Mutating a minibinder against an Aeromicrobium acetyltransferase

The target was a GNAT family N-acetyltransferase from Aeromicrobium.

Target sequence, possibly one domain of the protein: MKVIRAQLAEVSEAAPLFAAYREFYGEPYDLEASASFLARRLARDESIVLIVRDGDRAVGFSQIYPAFSSTRLAPIWILNDLYVLEDARGAGAVDALLHTAATLAVDAGAVSIELATAHANLRAQAVYDRSGYQADEVFRHYEKQLP

Starting binder sequence: MEELLEKIAAQLPALPRDTAIDIIALMLLVIYADKKYKKSKGKDRAKRKAELQKFIDNLVKKAEENGVKTN

Structure prediction before any mutation:
Amino acid sequence: MKVIRAQLAEVSEAAPLFAAYREFYGEPYDLEASASFLARRLARDESIVLIVRDGDRAVGFSQIYPAFSSTRLAPIWILNDLYVLEDARGAGAVDALLHTAATLAVDAGAVSIELATAHANLRAQAVYDRSGYQADEVFRHYEKQLP
Amino acid sequence: MEELLEKIAAQLPALPRDTAIDIIALMLLVIYADKKYKKSKGKDRAKRKAELQKFIDNLVKKAEENGVKTN
């Protein structure tokens, strides 16, 4: 499998994957809104989008938001989205996305990559564990819904 | 179709940045759907044509809502 870093021109390739990802998490499938969101982030240099292909077929993607660690005075990457089509799972697509994300992050000067997964998602946890991620036992996540 | 996309593209510099980006995203979907339609065969072809027309209609609607001339 081969991973590319998407530019604006590849938004049409990533958008169906992102729309399917959103649908998996309970949102309506919306190709146009997904394409618009991806395009806005990419055009503003606010995201890195990776596409994994099996031959000519895009089978997965990841969306990364560059950020910063204030205490480390350094860039970090937030791997916010990772999704592989069900019929393409178990063939190394996730591992290829994670490896490419780490390689690009190092090249960009990021000192870490952060991500979150559901407590119940044991498969994803096993993938991240073997990819060198360590579960955070120190900080509690808080959220406030806004109007 | 290329005339439509060229006409819309020429008017994008006059739009707010995010509006122009949204229209570009719709144009990219039209281009992608057109490629899928042109490669399609048999019973898949009607589906691809309907998808292409839907994306064209959405692009035109969005463009006109923002003062972009499409005809």
């Amino acid at each position: 499998m081969k991973v590319i870093r998407a530019q604006l021109a590849e938004v049409s390739e990533a958008a169906p994957l992102f729309a399917a990802y959103r649908e998996f998490y309970g949102e309506p499938y919306d190709l146009e809104a997904s394409a618009s969101f991806l395009a806005r982030r990419l055009a503003r240099d606010e995201s890195i989008v990776l596409i994994v292909r099996d031959g000519d077929r895009a089978v997965g993607f990841s969306q990364i938001y560059p950020a910063f660690s204030s205490t480390r005075l350094a860039p970090i990457w937030i791997l916010n989205d990772l999704y592989v089509l069900e019929d393409a799972r178990g063939a190394g697509a996730v591992d290829a996305l994670l490896h490419t994300a780490a390689t690009l992050a190092v090249d960009a000067g990021a000192v870490s990559i952060e991500l979150a997964t559901a407590h119940a998602n044991l498969r994803a946890q096993a993938v991240y564990d073997r990819s060198g991620y360590q579960a955070d036992e120190v900080f509690r996540h808080y959220e406030k819904q806004l109007p | 179709m290329e005339e439509l996309l060229e006409k819309i593209a020429a008017q994008l510099p006059a739009l707010p940045r995010d509006t122009a980006i949204d229209i570009i995203a719709l144009m990219l979907l039209v281009i992608y759907a057109d490629k899928k339609y042109k490669k399609s065969k048999g019973k898949d072809r009607a589906k691809r044509k309907a998808e292409l027309q839907k994306f064209i209609d959405n692009l035109v609607k969005k463009a006109e809502e923002n003062g972009v001339k499409t005809n």

All structures and binding outcomes described here were computed predictions, not measurements.

The first variant was A25V, on the binder's second helix, where the alanine rested against target A35. Given this mutation, the binder was predicted to bind far worse than the starting design, which remained the incumbent, or best design so far. The variant could not be placed reliably on the target. Two facing alanines let helices approach closely, so a branched valine probably did not fit.

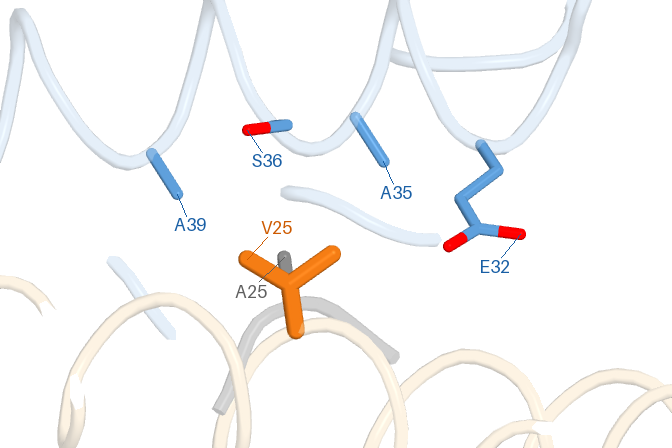
A25V near target E32, A35, S36 and A39, with the old side chain in gray, the new one in orange and target residues in blue. Here and below, any dashes link polar atoms that lie close in one sampled model; the discussion ignores those that don't recur across predictions.

L29A shortened a second-helix leucine that lay against target S12, L31, E32 and A35. The predicted interface was much poorer than the incumbent's, and the mutation was dropped. No dependable binding arrangement emerged. The leucine had spanned two target helices, and a methyl group presumably left that space unfilled.

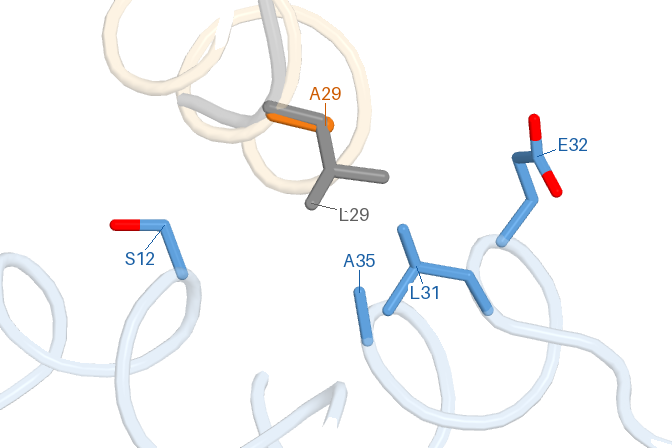
L29A laid onto the incumbent's pose, with target S12, L31, E32 and A35.

I24Y/L29K replaced the same leucine along with binder I24, which only grazed target L8. With these mutations, the modelled complex weakened severely. The binder's position became uncertain. Burying a charged lysine in place of leucine is a plausible cause, though the bulky tyrosine may have contributed.

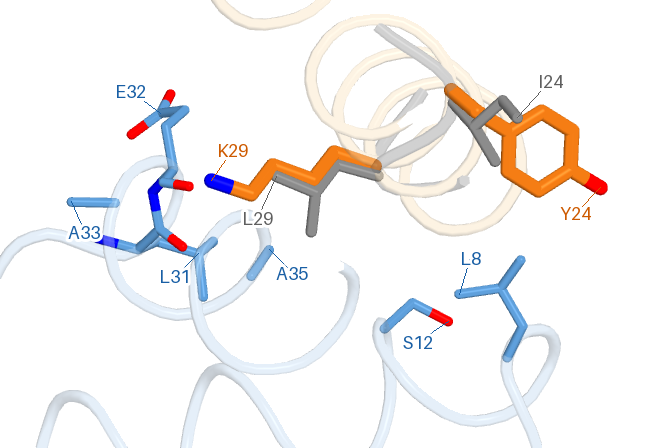
I24Y/L29K laid onto the incumbent's pose, with target L8, S12, L31, E32, A33 and A35.

D22Q/L26V also changed the second helix. Binder D22 had made a hydrogen bond to target S36 and a salt bridge to R40, while binder L26 leaned on target E32. In this variant, predicted binding was far weaker than in the incumbent. There was no trustworthy complex to inspect. Glutamine lacks the charge for a salt bridge, and valine is shorter than leucine and less suited to a helix, so either could have hurt.

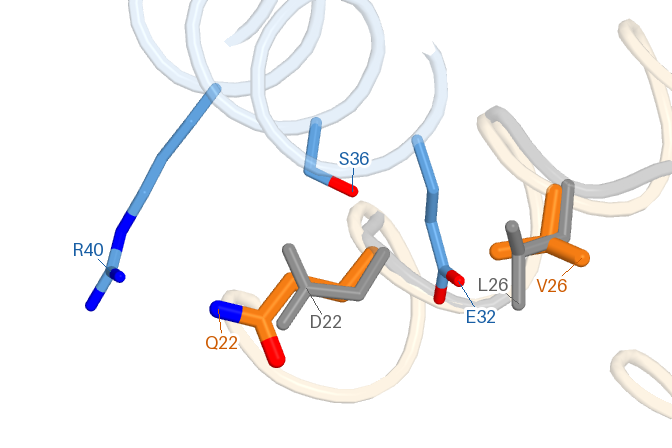
D22Q/L26V with target E32, S36 and R40.

R17I/D18Q/N58S altered three polar contacts. Binder R17 had hydrogen-bonded to the backbone of target A43, close to the like-charged R44. Binder D18 had paired with target R40 and R44, and N58, on the binder's third helix, had hydrogen-bonded to target E32. The prediction was a large regression from the incumbent, with no clear placement on the target. Losing the aspartate's salt bridges seemed a likely cost, but it was not tested alone.

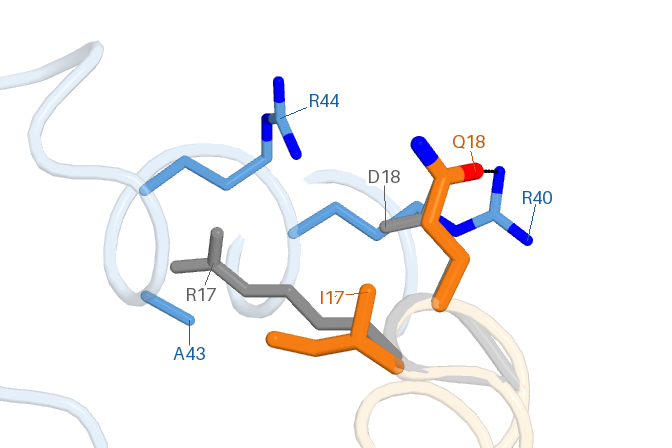
R17I and D18Q with target R40, A43 and R44.

A25S added a hydroxyl to the alanine facing target A35. With serine there, the binder was expected to bind about as well as before, and the incumbent stayed. Serine kept the contact with A35. Taken with the valine result, this suggested that small size mattered more here than strictly nonpolar character.

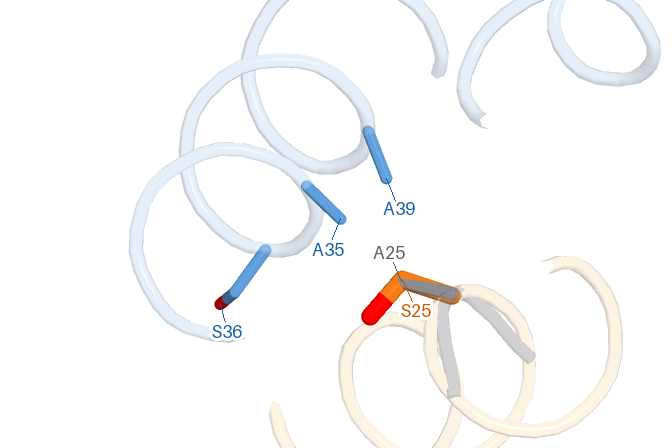
A25S with target A35, S36 and A39.

F55Y changed a third-helix phenylalanine that touched target L31 and E32. The computed interface was worse than the incumbent's, so phenylalanine stayed. Tyrosine still reached L31 but no longer met E32. The added hydroxyl may have forced the ring into a less comfortable position.

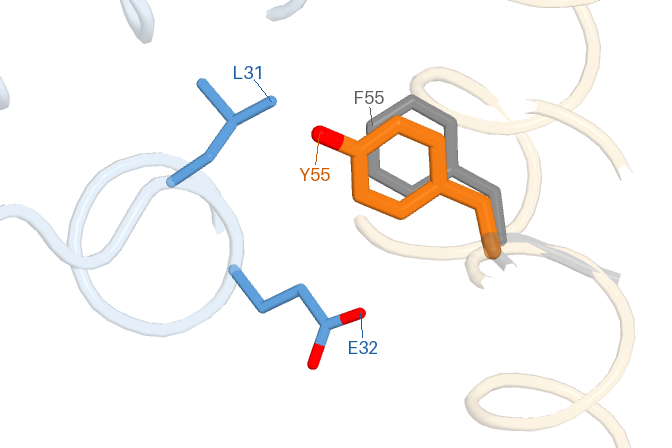
F55Y with target L31 and E32.

K43E reversed the charge of a binder loop residue that had no lasting contact with the target. The modelled complex held together about as before, and the mutation was not kept. Glutamate made no lasting contact either, probably because the site was too remote for its charge to matter.

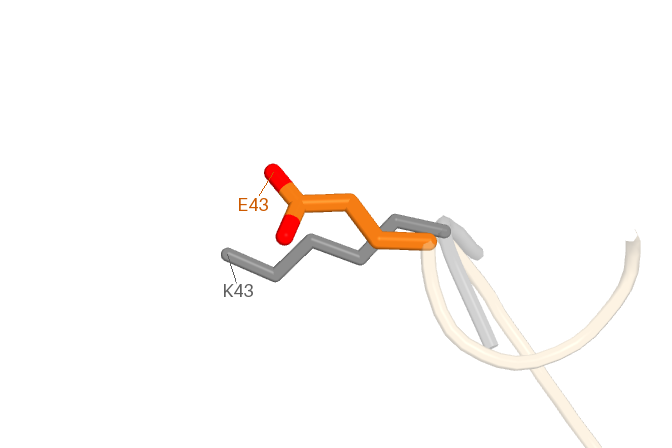
K43E, with no target residue near enough to be drawn.

P16E/I21L replaced a loop proline with no regular target contact and a second-helix isoleucine that sat against target A39, R40 and A43. In this variant, predicted binding was stronger, and it became the incumbent. Binder L21 touched R40 and A43 but not A39, while E16 found no stable partner, so the contacts did not explain the gain. Leucine suits helices better than isoleucine, and removing proline may have relaxed the loop, but neither effect was isolated.

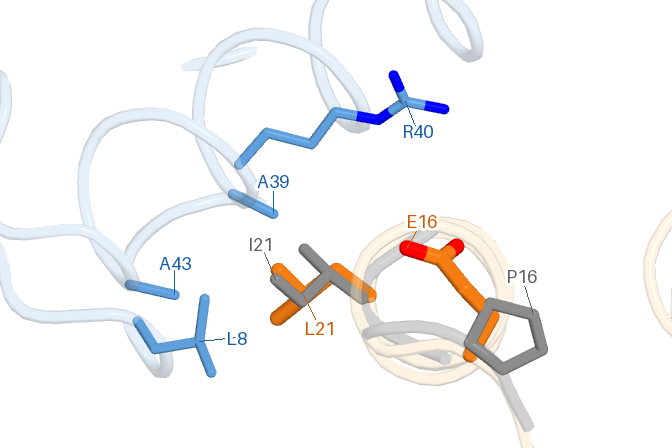
P16E/I21L with target L8, A39, R40 and A43.

D22Y, made on this new background, replaced the aspartate that engaged target S36 and R40. Given tyrosine, the binder was predicted to bind far worse, and it had no reliable docking position. A large neutral ring probably could not reproduce the short carboxylate's interactions. This single mutation also supported the idea that losing D22 had contributed to the D22Q/L26V result.

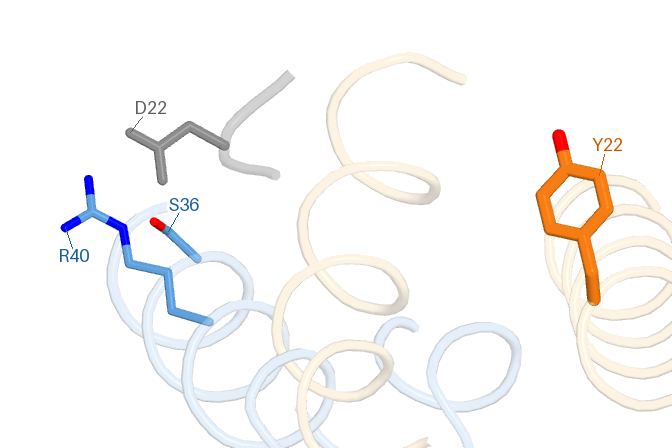
D22Y laid onto the incumbent's pose, with target S36 and R40.

L29Y/F55R changed the leucine spanning two target helices and the phenylalanine that, in this incumbent, touched only target L31. The predicted interface fell far below the incumbent's, with no convincing bound arrangement. Tyrosine may have been too large for the leucine's space, and arginine would have brought a charge beside nonpolar L31. Their effects could not be separated.

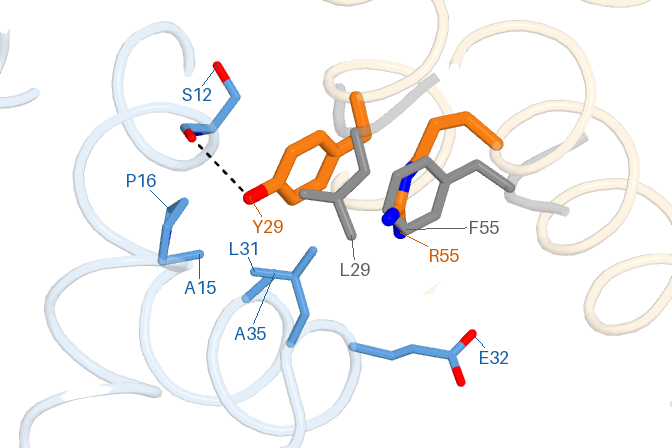
L29Y/F55R with target S12, A15, P16, L31, E32 and A35.

L21F/L28V enlarged the leucine against target R40 and A43 and shortened another second-helix leucine, which met target L8. Owing to this pair, the modelled complex weakened greatly. Its geometry was too uncertain to read. Crowding at binder position 21, lost reach at position 28, or both could have unseated the helix.

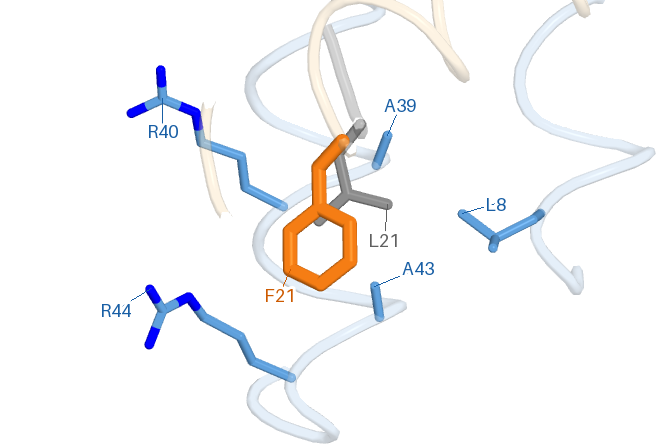
L21F with target L8, A39, R40, A43 and R44.

R17E/N58K/E65K changed three charges. Binder R17 had bonded to the backbone of target A43, N58 had hydrogen-bonded to and rested against target E32, and binder E65, on the third helix, had no consistent contact. The prediction was an improvement, and all three mutations were carried forward. Binder E17 formed a salt bridge with target R44, K58 formed one with target E32, and K65 remained without a target partner. Better charge matching at both ends of the site was the likely reason, though no single mutation could be credited.

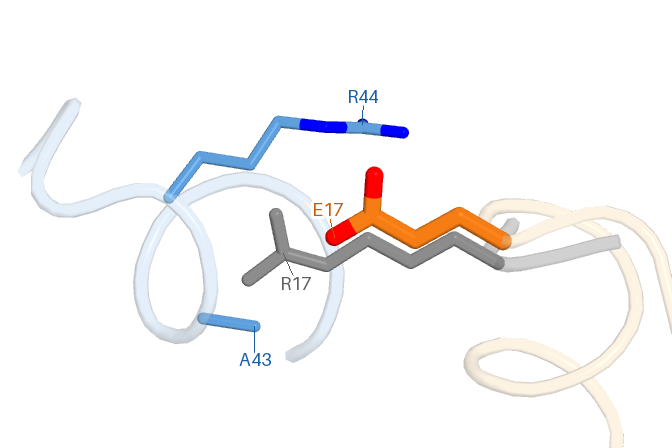
R17E with target A43 and R44.

E17A/Y32F removed the carboxylate paired with target R44 and the hydroxyl of binder Y32, a second-helix residue lying against target S12. With these changes, the binder was expected to bind worse than the incumbent. Alanine only brushed R44, phenylalanine kept the S12 contact, and the bridge from binder K58 to target E32 also disappeared. The lost charge pairs seemed a likelier cause than the missing hydroxyl.

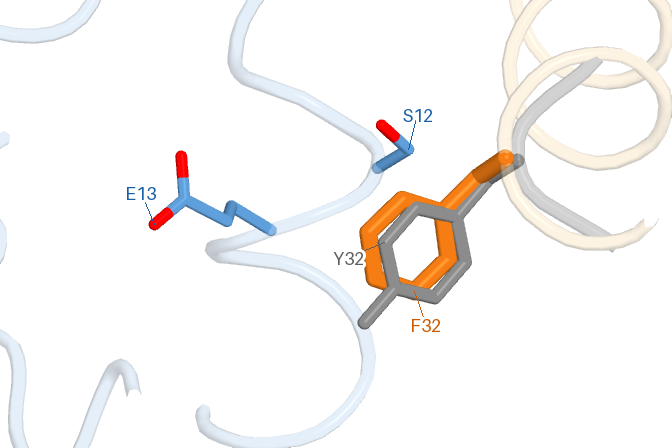
Y32F with target S12 and E13.

E16D/K58N shortened a loop residue with no stable target contact and reverted the lysine paired with target E32. The computed interface was about equal to the incumbent's, so neither mutation was adopted. Binder D16 stayed unpartnered, while N58 hydrogen-bonded to E32 and nestled against it. A neutral donor apparently sufficed there, hinting that N58K had not been the main source of the earlier gain.

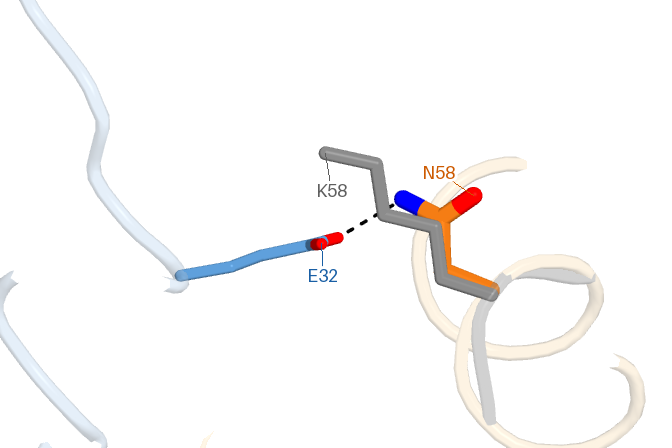
K58N with target E32.

F55L exchanged the ring touching target L31 for a smaller aliphatic side chain. Owing to this mutation alone, the modelled complex strengthened, and the variant became the incumbent. Leucine had no persistent contact with the target, so no new interaction explained the gain. With tyrosine having fared worse than phenylalanine, one possibility was that less bulk let the binder's helices settle better.

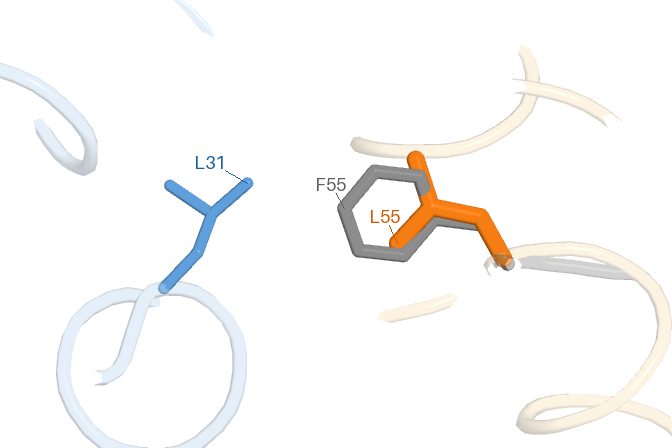
F55L with target L31.

E17R/L21I/L26A restored two starting residues and trimmed a third. Binder E17 had paired with target R44, L21 had met target R40 and A43, and L26 had touched target E32. In this variant, predicted binding was weaker than in the incumbent. Arginine regained its backbone bond to A43 and isoleucine its contact with A39, but alanine lost touch with E32, and binder D22 lost its hydrogen bond to target S36. Those losses and the missing R44 salt bridge probably outweighed what was recovered.

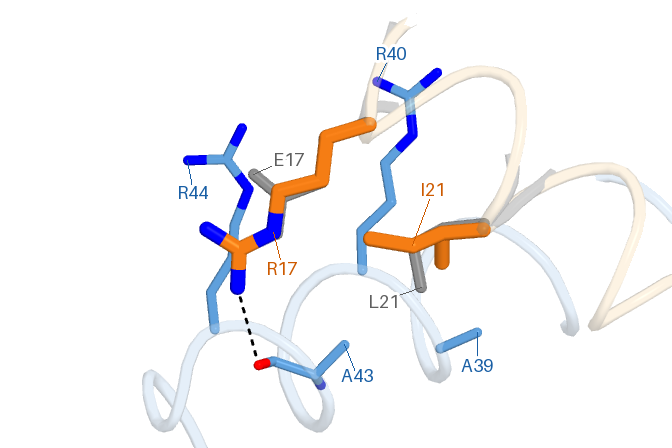
E17R and L21I with target A39, R40, A43 and R44.

L29T/Y32A shrank the leucine then contacting target S12, L31 and A35 and the tyrosine against S12. The prediction was a large regression, and the incumbent stood. Threonine retained only L31, and alanine scarcely reached S12. The pair seemed to strip away much of the packing at this end of the helix.

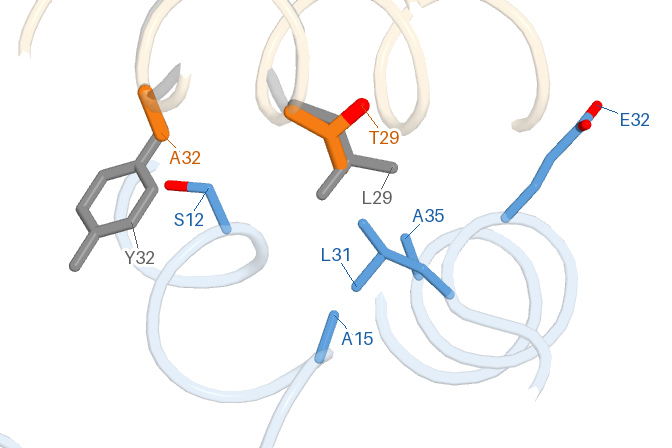
L29T/Y32A with target S12, A15, L31, E32 and A35.

The best design overall was the one produced by F55L, carrying P16E/R17E/I21L/F55L/N58K/E65K. It was predicted to bind far better than the start, and its interface was modelled with confidence. In that complex, the salt bridge to target E32 came from binder K62 rather than K58.

Final binder sequence: MEELLEKIAAQLPALEEDTALDIIALMLLVIYADKKYKKSKGKDRAKRKAELQKLIDKLVKKAEKNGVKTN

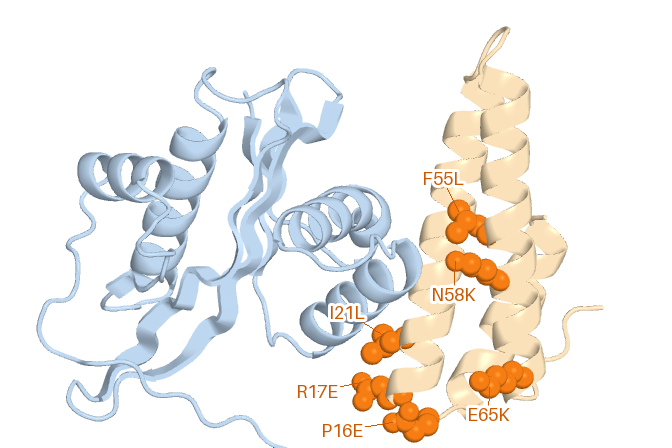
The whole final complex, with the target in pale blue, the binder in pale orange and side chains that differ from the start as orange spheres.

The predictions favored a binder whose second helix carried most of the interface, with an acidic end facing the target's arginines. Binder E17 paired with target R44, D18 with R40 and R44, and D22 with R40 while also hydrogen-bonding to S36. Every variant that removed one of these acids fared worse, although only D22 was changed alone.

Along that helix, the predictions favored close fit: leucines at binder positions 21, 26, 28 and 29, a small alanine or serine at 25, and an aromatic ring at 32 against target S12. On the third helix, they favored leucine over an aromatic residue at 55, and accepted lysine or asparagine at 58 near target E32. The clearest things to avoid were a branched side chain at 25, a bulky neutral replacement for D22, and shortening L29. Every variant that replaced that leucine was predicted to bind far worse.